# Mutations in a minibinder against a bacterial RiboL-PSP-HEPN domain-containing protein

The target is a bacterial RiboL-PSP-HEPN domain-containing protein.

Target sequence: MFLSYLALYKILEYFYTSASESVLHQKVKAHIINPDFSHTKAKKIRDLIKIIRQFDTRLDELSALKLVLAEHFDKTELRQWIEEHETNNSPHFTEERTILNRSMRIDTSDNTIIPNIATRIYTIRNALVHNKEGEVARFVPYSGQEEVLQKEVQILLFLAEQLIIKTGKDITH

Starting binder sequence: RDEKKIEIFSRIISLAQIAAKRGVDIETLQSAVALLKEYVESIDDEELRKQFDELEKEVEKKEN

All structures and effects on binding described here are computed, and none has been measured.

## Step 1: Y39E

Y39, in the binder's second helix, has no stable contact with the target. Replacing it with glutamate is predicted to be helpful, and the variant becomes the working design.

E39 hydrogen-bonds to the backbone of target M1, F2, L3 and S4 and to the S4 side chain, while neighboring binder E38 now meets target L3. The carboxylate probably caps the target's first helix, whose opening turn has unpaired backbone NH groups and a partial positive charge.

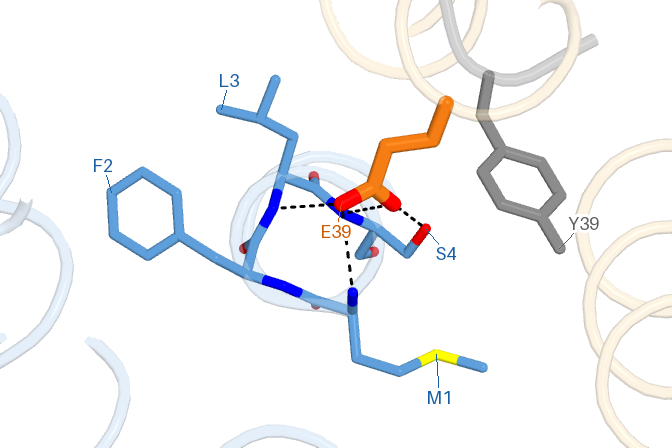
Y39E beside target M1, F2, L3 and S4, with the old side chain in gray, the new one in orange and target residues in blue. Throughout, dashed lines are the polar contacts of just the one model drawn; only those that persist from model to model count as bonds in the text.

## Step 2: I8N + G23F + S31Y

Binder I8, in the first helix, rests against target M1, Q150, Q154 and L157. G23, in the loop between the helices, grazes target Y14, and S31, in the second helix, hydrogen-bonds to target K10. Predicted affinity falls, so the working design stays.

N8 touches target M1, V153 and L157, F23 finds no steady partner, and Y31 meets K10 without the hydrogen bond. Placing a polar amide among nonpolar groups may be costly, but the mutations are not tested separately.

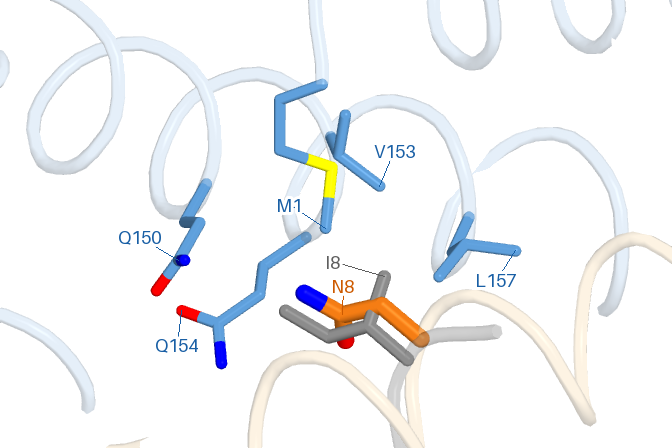
I8N with target M1, Q150, V153, Q154 and L157.

## Step 3: K4Y + R22H + L35F

In the binder's first helix, K4 brushes target Q150 and Q154, while R22 touches F15 and hydrogen-bonds to T167. Binder L35, in the second helix, lies against target L3, L6, A7 and K10. The combination is predicted to be harmless, but brings no gain and is not kept.

Y4 settles against target Q150, H22 touches K169 and makes a backbone hydrogen bond with Y14, and F35 retains its predecessor's partners except K10. Gains and losses may roughly cancel.

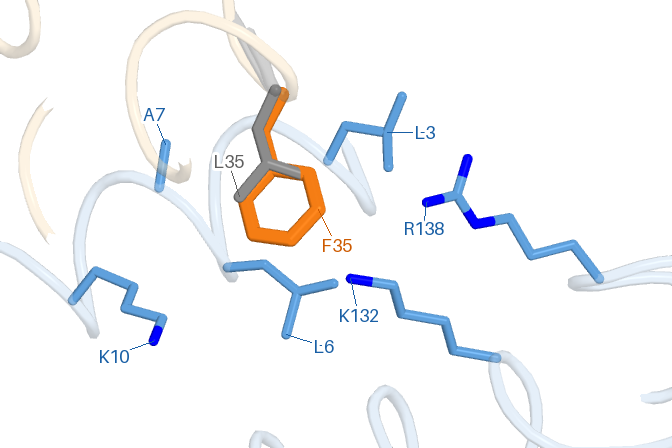
L35F with target L3, L6, A7 and K10.

## Step 4: R1M

R1, at the binder's N-terminus, forms a salt bridge with target E147. Predicted affinity holds steady with methionine, and the working design keeps R1.

The methionine only skims target Q150. An exposed ion pair at a mobile chain end probably contributes little.

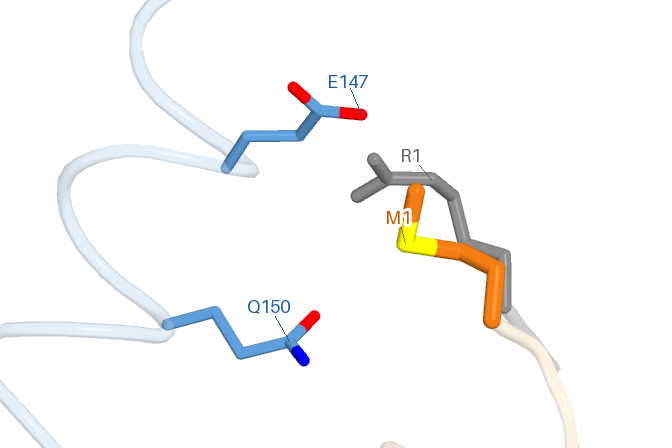
R1M with target E147 and Q150.

## Step 5: L36K

Binder L36, in the second helix, sits against target S4 and A7. Lysine here is predicted to be very harmful and is rejected.

K36 hydrogen-bonds to target S4 but loses A7, and binder E39 gives up its contact with target M1 and its bond to the F2 backbone. The lysine likely brings charge into a sheltered site and disturbs the nearby helix cap, costs that its hydrogen bond cannot repay.

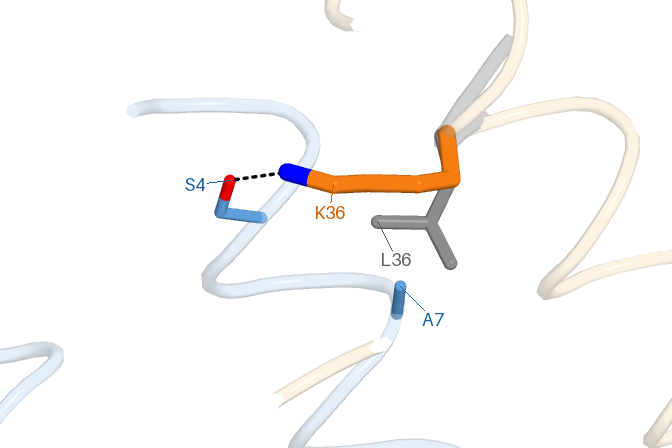
L36K with target S4 and A7.

## Step 6: R22W + D25E + E38D

Binder R22 engages target F15 and T167, the loop residue D25 lightly touches target Y14, and E38 contacts target L3. Together, the mutations lower predicted affinity and are discarded.

W22 shifts to target I164 and I171, E25 leans on Y14, and the shorter D38 no longer holds L3. Binder L15 also loses target I11 and I164, and E39 loses its bond to F2. These indirect losses may explain the decline, though no single mutation can be blamed.

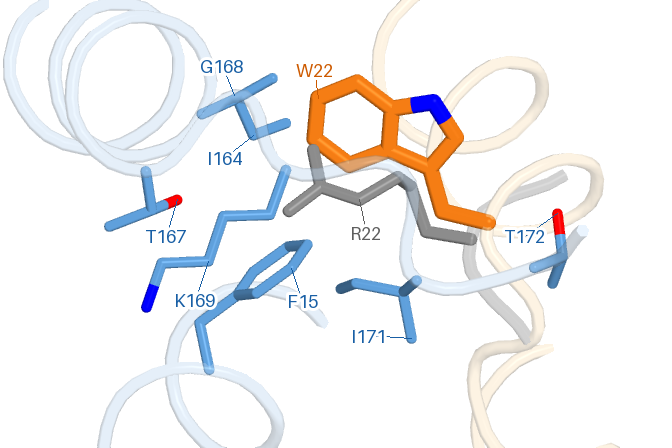
R22W with target F15, I164, T167 and I171.

## Step 7: E39V

Binder E39 hydrogen-bonds to the opening residues of the target, M1 through S4. The change to valine is predicted to be harmful, so glutamate stays.

V39 touches only target L3 and has no side-chain hydrogen-bond acceptor. Both tyrosine and valine fare worse than glutamate, which supports the inference that the carboxylate cap matters here.

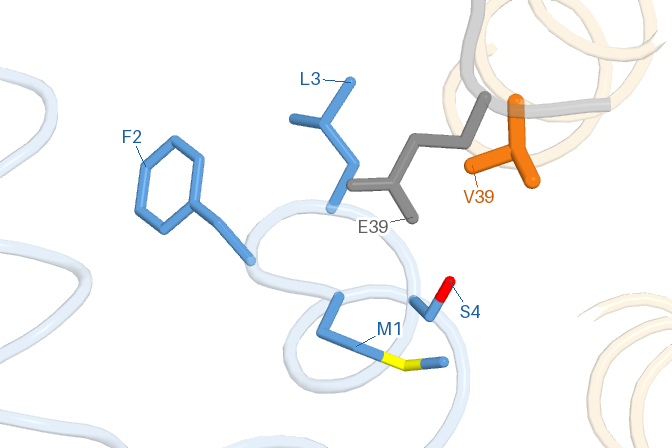
E39V with target M1, F2, L3 and S4.

## Step 8: R11Q + I12M + A32E

In the binder's first helix, R11 and I12 both contact target L157, and R11 forms a salt bridge with E161. Binder A32, in the second helix, faces target A7 and I11. Predicted affinity falls sharply, and the set is dropped.

The variant cannot be placed reliably on the target, so its contacts are unknown. Forcing glutamate into a small nonpolar space is a plausible cause, but losing the salt bridge or reshaping position 12 could also contribute.

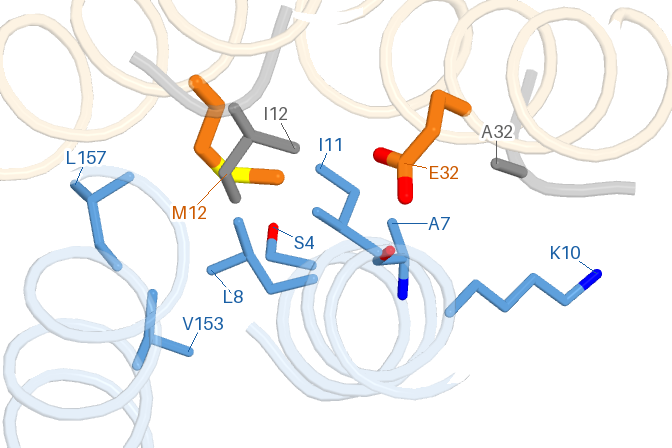
I12M and A32E with target A7, L8, I11 and L157.

## Step 9: R22L

This step alters only binder R22, which touches target F15 and hydrogen-bonds to T167. Leucine is predicted to be harmless, without improving on the working design, which is retained.

L22 keeps target F15 but lacks the hydrogen bond, and binder I18 loses target I164. The bond to T167 therefore appears dispensable, consistent with the histidine variant in step 3.

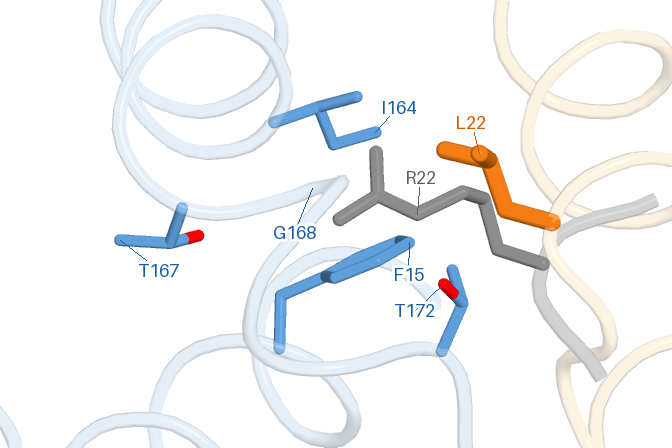
R22L with target F15, I164 and T167.

## Step 10: K4D + D25P + I43Y

Binder K4 has only glancing contact with target Q150 and Q154, as does D25 with target Y14. I43, in the loop after the binder's second helix, has no steady target partner. Predicted affinity rises, and all three mutations enter the working design.

P25 rests against target Y14, while D4 just reaches Q150 and Y43 just reaches M1. Binder K5 loses a salt bridge with target E146, and F9 loses target M1. Proline may stiffen the loop while offering its ring to Y14, and aspartate may stabilize the start of the binder's first helix. Neither effect is isolated.

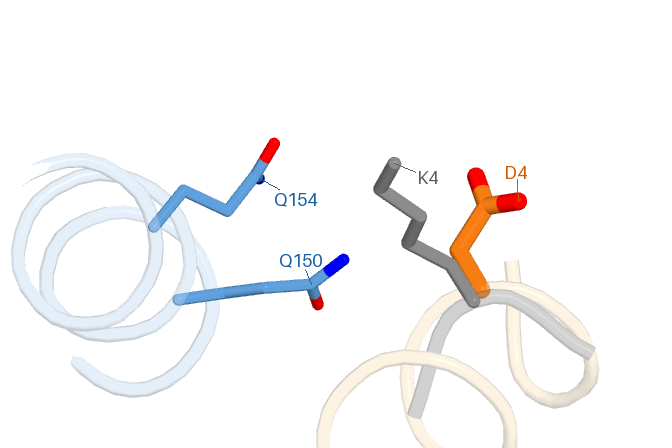
K4D with target Q150 and Q154.

## Step 11: K5M

Binder K5, early in the first helix, lies against target M1. Methionine is predicted to be harmful and is not adopted.

M5 touches target M1 and Q150, but binder I8 loses Q154 and E39 loses its bond to the L3 backbone. Removing a positive charge near target E146 may also matter, although that salt bridge is absent from the working design at this stage.

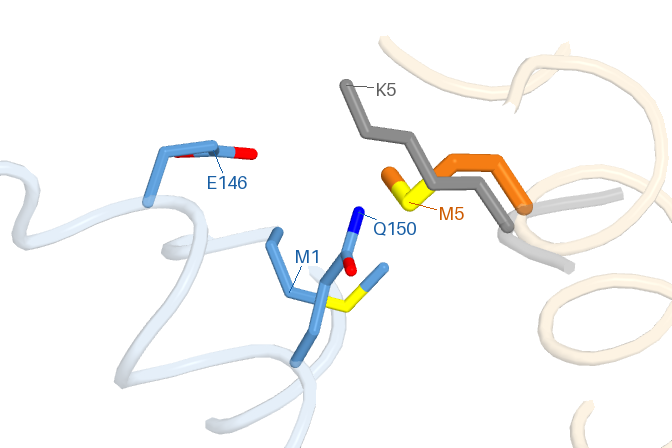
K5M with target M1, E146 and Q150.

## Step 12: L15Y

Binder L15, midway along the first helix, contacts target I11, A160, E161 and I164. With tyrosine, predicted affinity rises, and this variant becomes the working design.

Y15 keeps those partners and also reaches target L8 and F15. Binder K5 regains its salt bridge with target E146, and R22 meets I164. The larger ring probably fills the mostly nonpolar groove between the target's helices more completely.

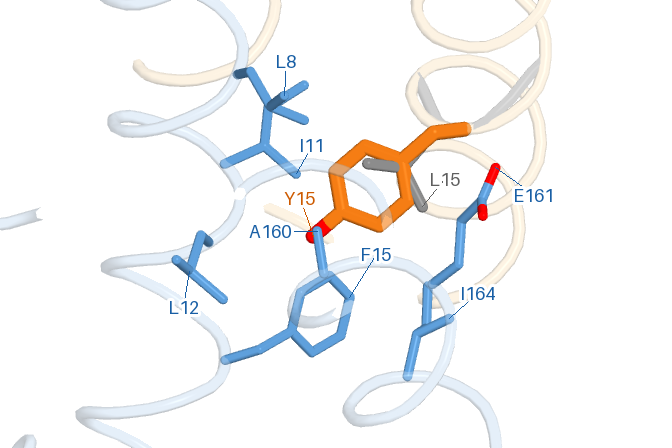
L15Y with target L8, I11, F15, A160, E161 and I164.

## Step 13: Y15A + A19G + D44N

Binder Y15 spans the target groove, and A19, a turn further along, touches target F15. D44, in a binder loop, has no lasting target contact. The set is predicted to be harmful and is abandoned.

A15 only grazes target L8, I11 and I164, G19 scarcely reaches F15, and N44 remains unengaged. The salt bridge from binder K5 also disappears. Emptying the groove is the likeliest cost, though the other mutations may contribute.

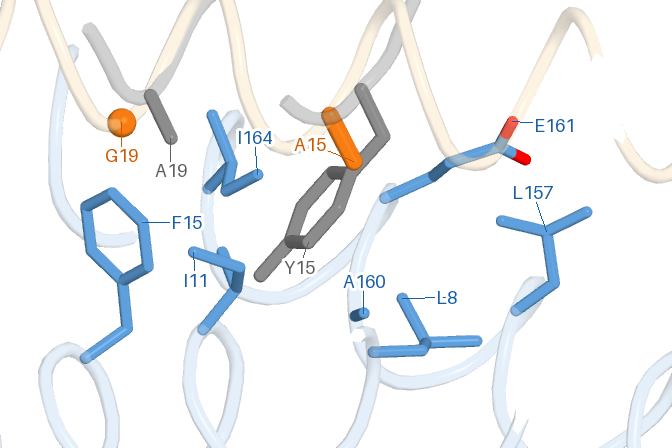
Y15A and A19G with target L8, I11, F15 and I164.

## Step 14: Y15V

Here binder Y15, which contacts target L8, I11, F15, A160, E161 and I164, is mutated alone. Predicted affinity falls with valine, so tyrosine remains.

V15 touches only target L8, and binder R22 loses I164. Nonpolar character alone seems insufficient: leucine and valine both trail tyrosine, suggesting that the site rewards size and reach.

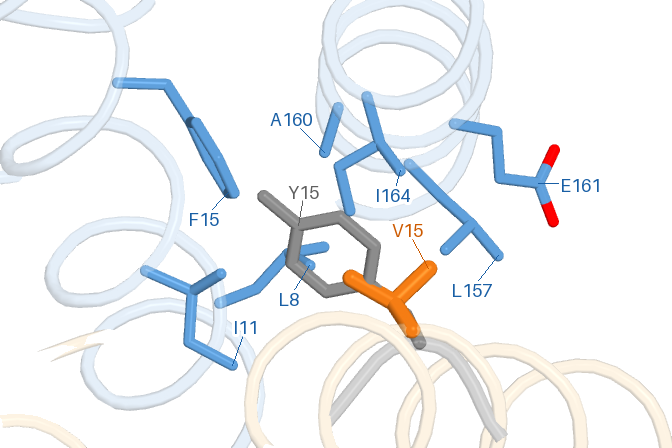
Y15V with target L8, I11, F15, A160 and I164.

## Step 15: I8L

Binder I8 now lies against target M1, Q150 and Q154. Swapping it for leucine leaves predicted affinity essentially unchanged, and isoleucine is retained.

The leucine keeps target M1 and Q154 and trades Q150 for V153, while binder Y15 gains target L157. This site apparently accepts either branching pattern in a nonpolar side chain of this size.

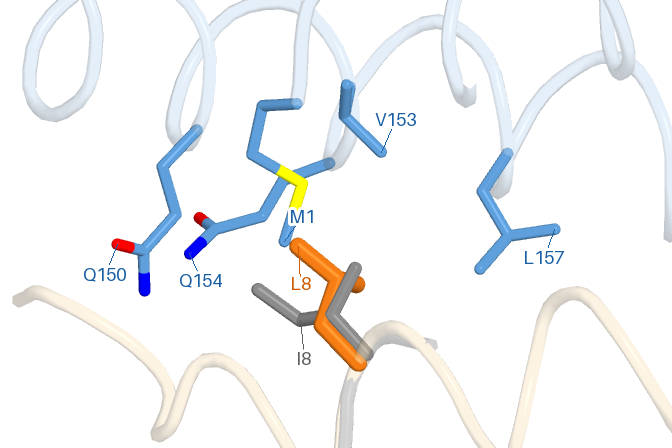
I8L with target M1, Q150, V153 and Q154.

## Step 16: T28V

Binder T28, near the start of the second helix, contacts target K10. Valine is predicted to be harmless, with no clear benefit, and is not carried forward.

V28 keeps target K10 and adds I11. The side chains are similar in shape, so exchanging a hydroxyl for a methyl group probably buries little extra surface.

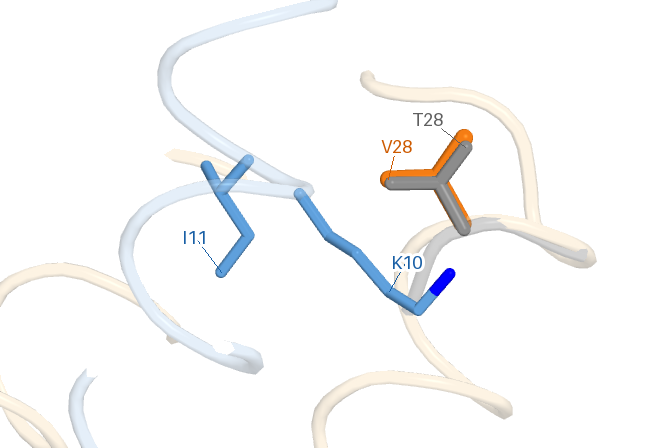
T28V with target K10 and I11.

## Step 17: D4E

Binder D4 makes only slight contact with target Q150. Lengthening it to glutamate has little effect on predicted affinity, and D4 stays.

E4 hydrogen-bonds to target Q150 and Q154. At the edge of the interface, these bonds may simply replace equivalent ones to water.

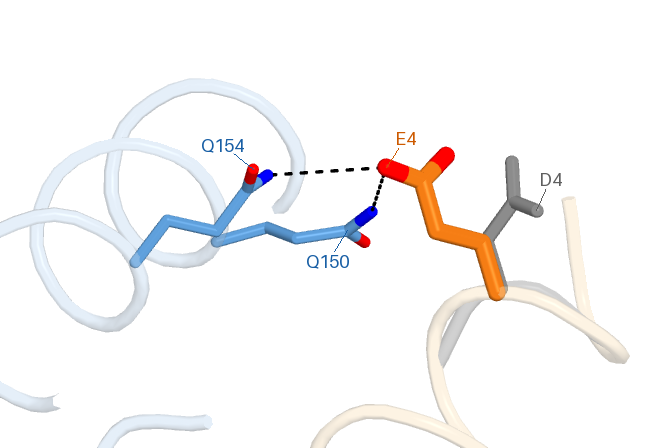
D4E with target Q150 and Q154.

## Step 18: I8L + I18L + A19G

Along the binder's first helix, I8 touches target M1, Q150 and Q154, I18 touches I164, and A19 touches F15. Predicted affinity stays about level, leaving the working design unchanged.

Both leucines preserve the earlier contacts, while G19 nearly loses target F15 and binder R22 loses I164. In return, binder I12 gains target S4 and L35 gains K132. Since A19G is tolerated here, Y15A becomes the more likely cause of the decline in step 13.

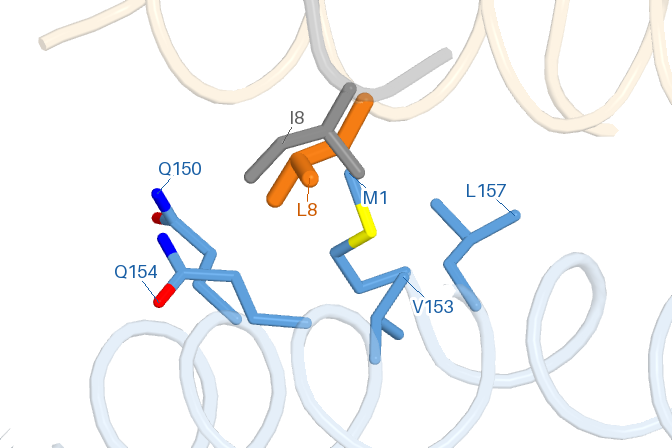
I8L with target M1, Q150 and Q154.

## The final design

The best design is the working design from step 12, carrying Y39E + K4D + D25P + I43Y + L15Y. Its predicted affinity is far higher than that of the starting binder, and its interface is modelled with confidence.

Final binder sequence: RDEDKIEIFSRIISYAQIAAKRGVPIETLQSAVALLKEEVESYDDEELRKQFDELEKEVEKKEN

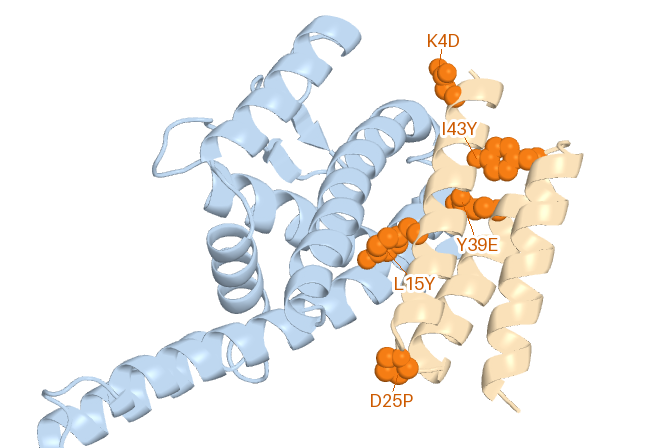
The final complex, with the target in pale blue, the binder in pale orange and side chains that differ from the start as orange spheres.

## What the predictions favor

The clearest preferences are at binder positions 39 and 15. The predictions favor glutamate at 39, bonding to the backbone of target M1 through S4, and a large aromatic residue, tyrosine, at 15, filling the groove lined by target L8, I11, F15, A160 and I164.

Around these, they favor nonpolar binder residues: leucine at 36 against target A7, and isoleucine or leucine at 8. Alanine at 32, isoleucine at 12 and the salt bridge from R11 to target E161 appear worth preserving, although they are only mutated together. Lysine is preferred to methionine at binder position 5, near target E146. D4, P25 and Y43 are favored as a group, while binder positions 1, 4, 22 and 28 tolerate some variation, and extra contacts there do not by themselves raise predicted affinity.

The predictions argue against lysine at binder position 36, small side chains at 15, and replacing the carboxylate at 39. More tentatively, they disfavor a polar residue at 8 and a charged one at 32.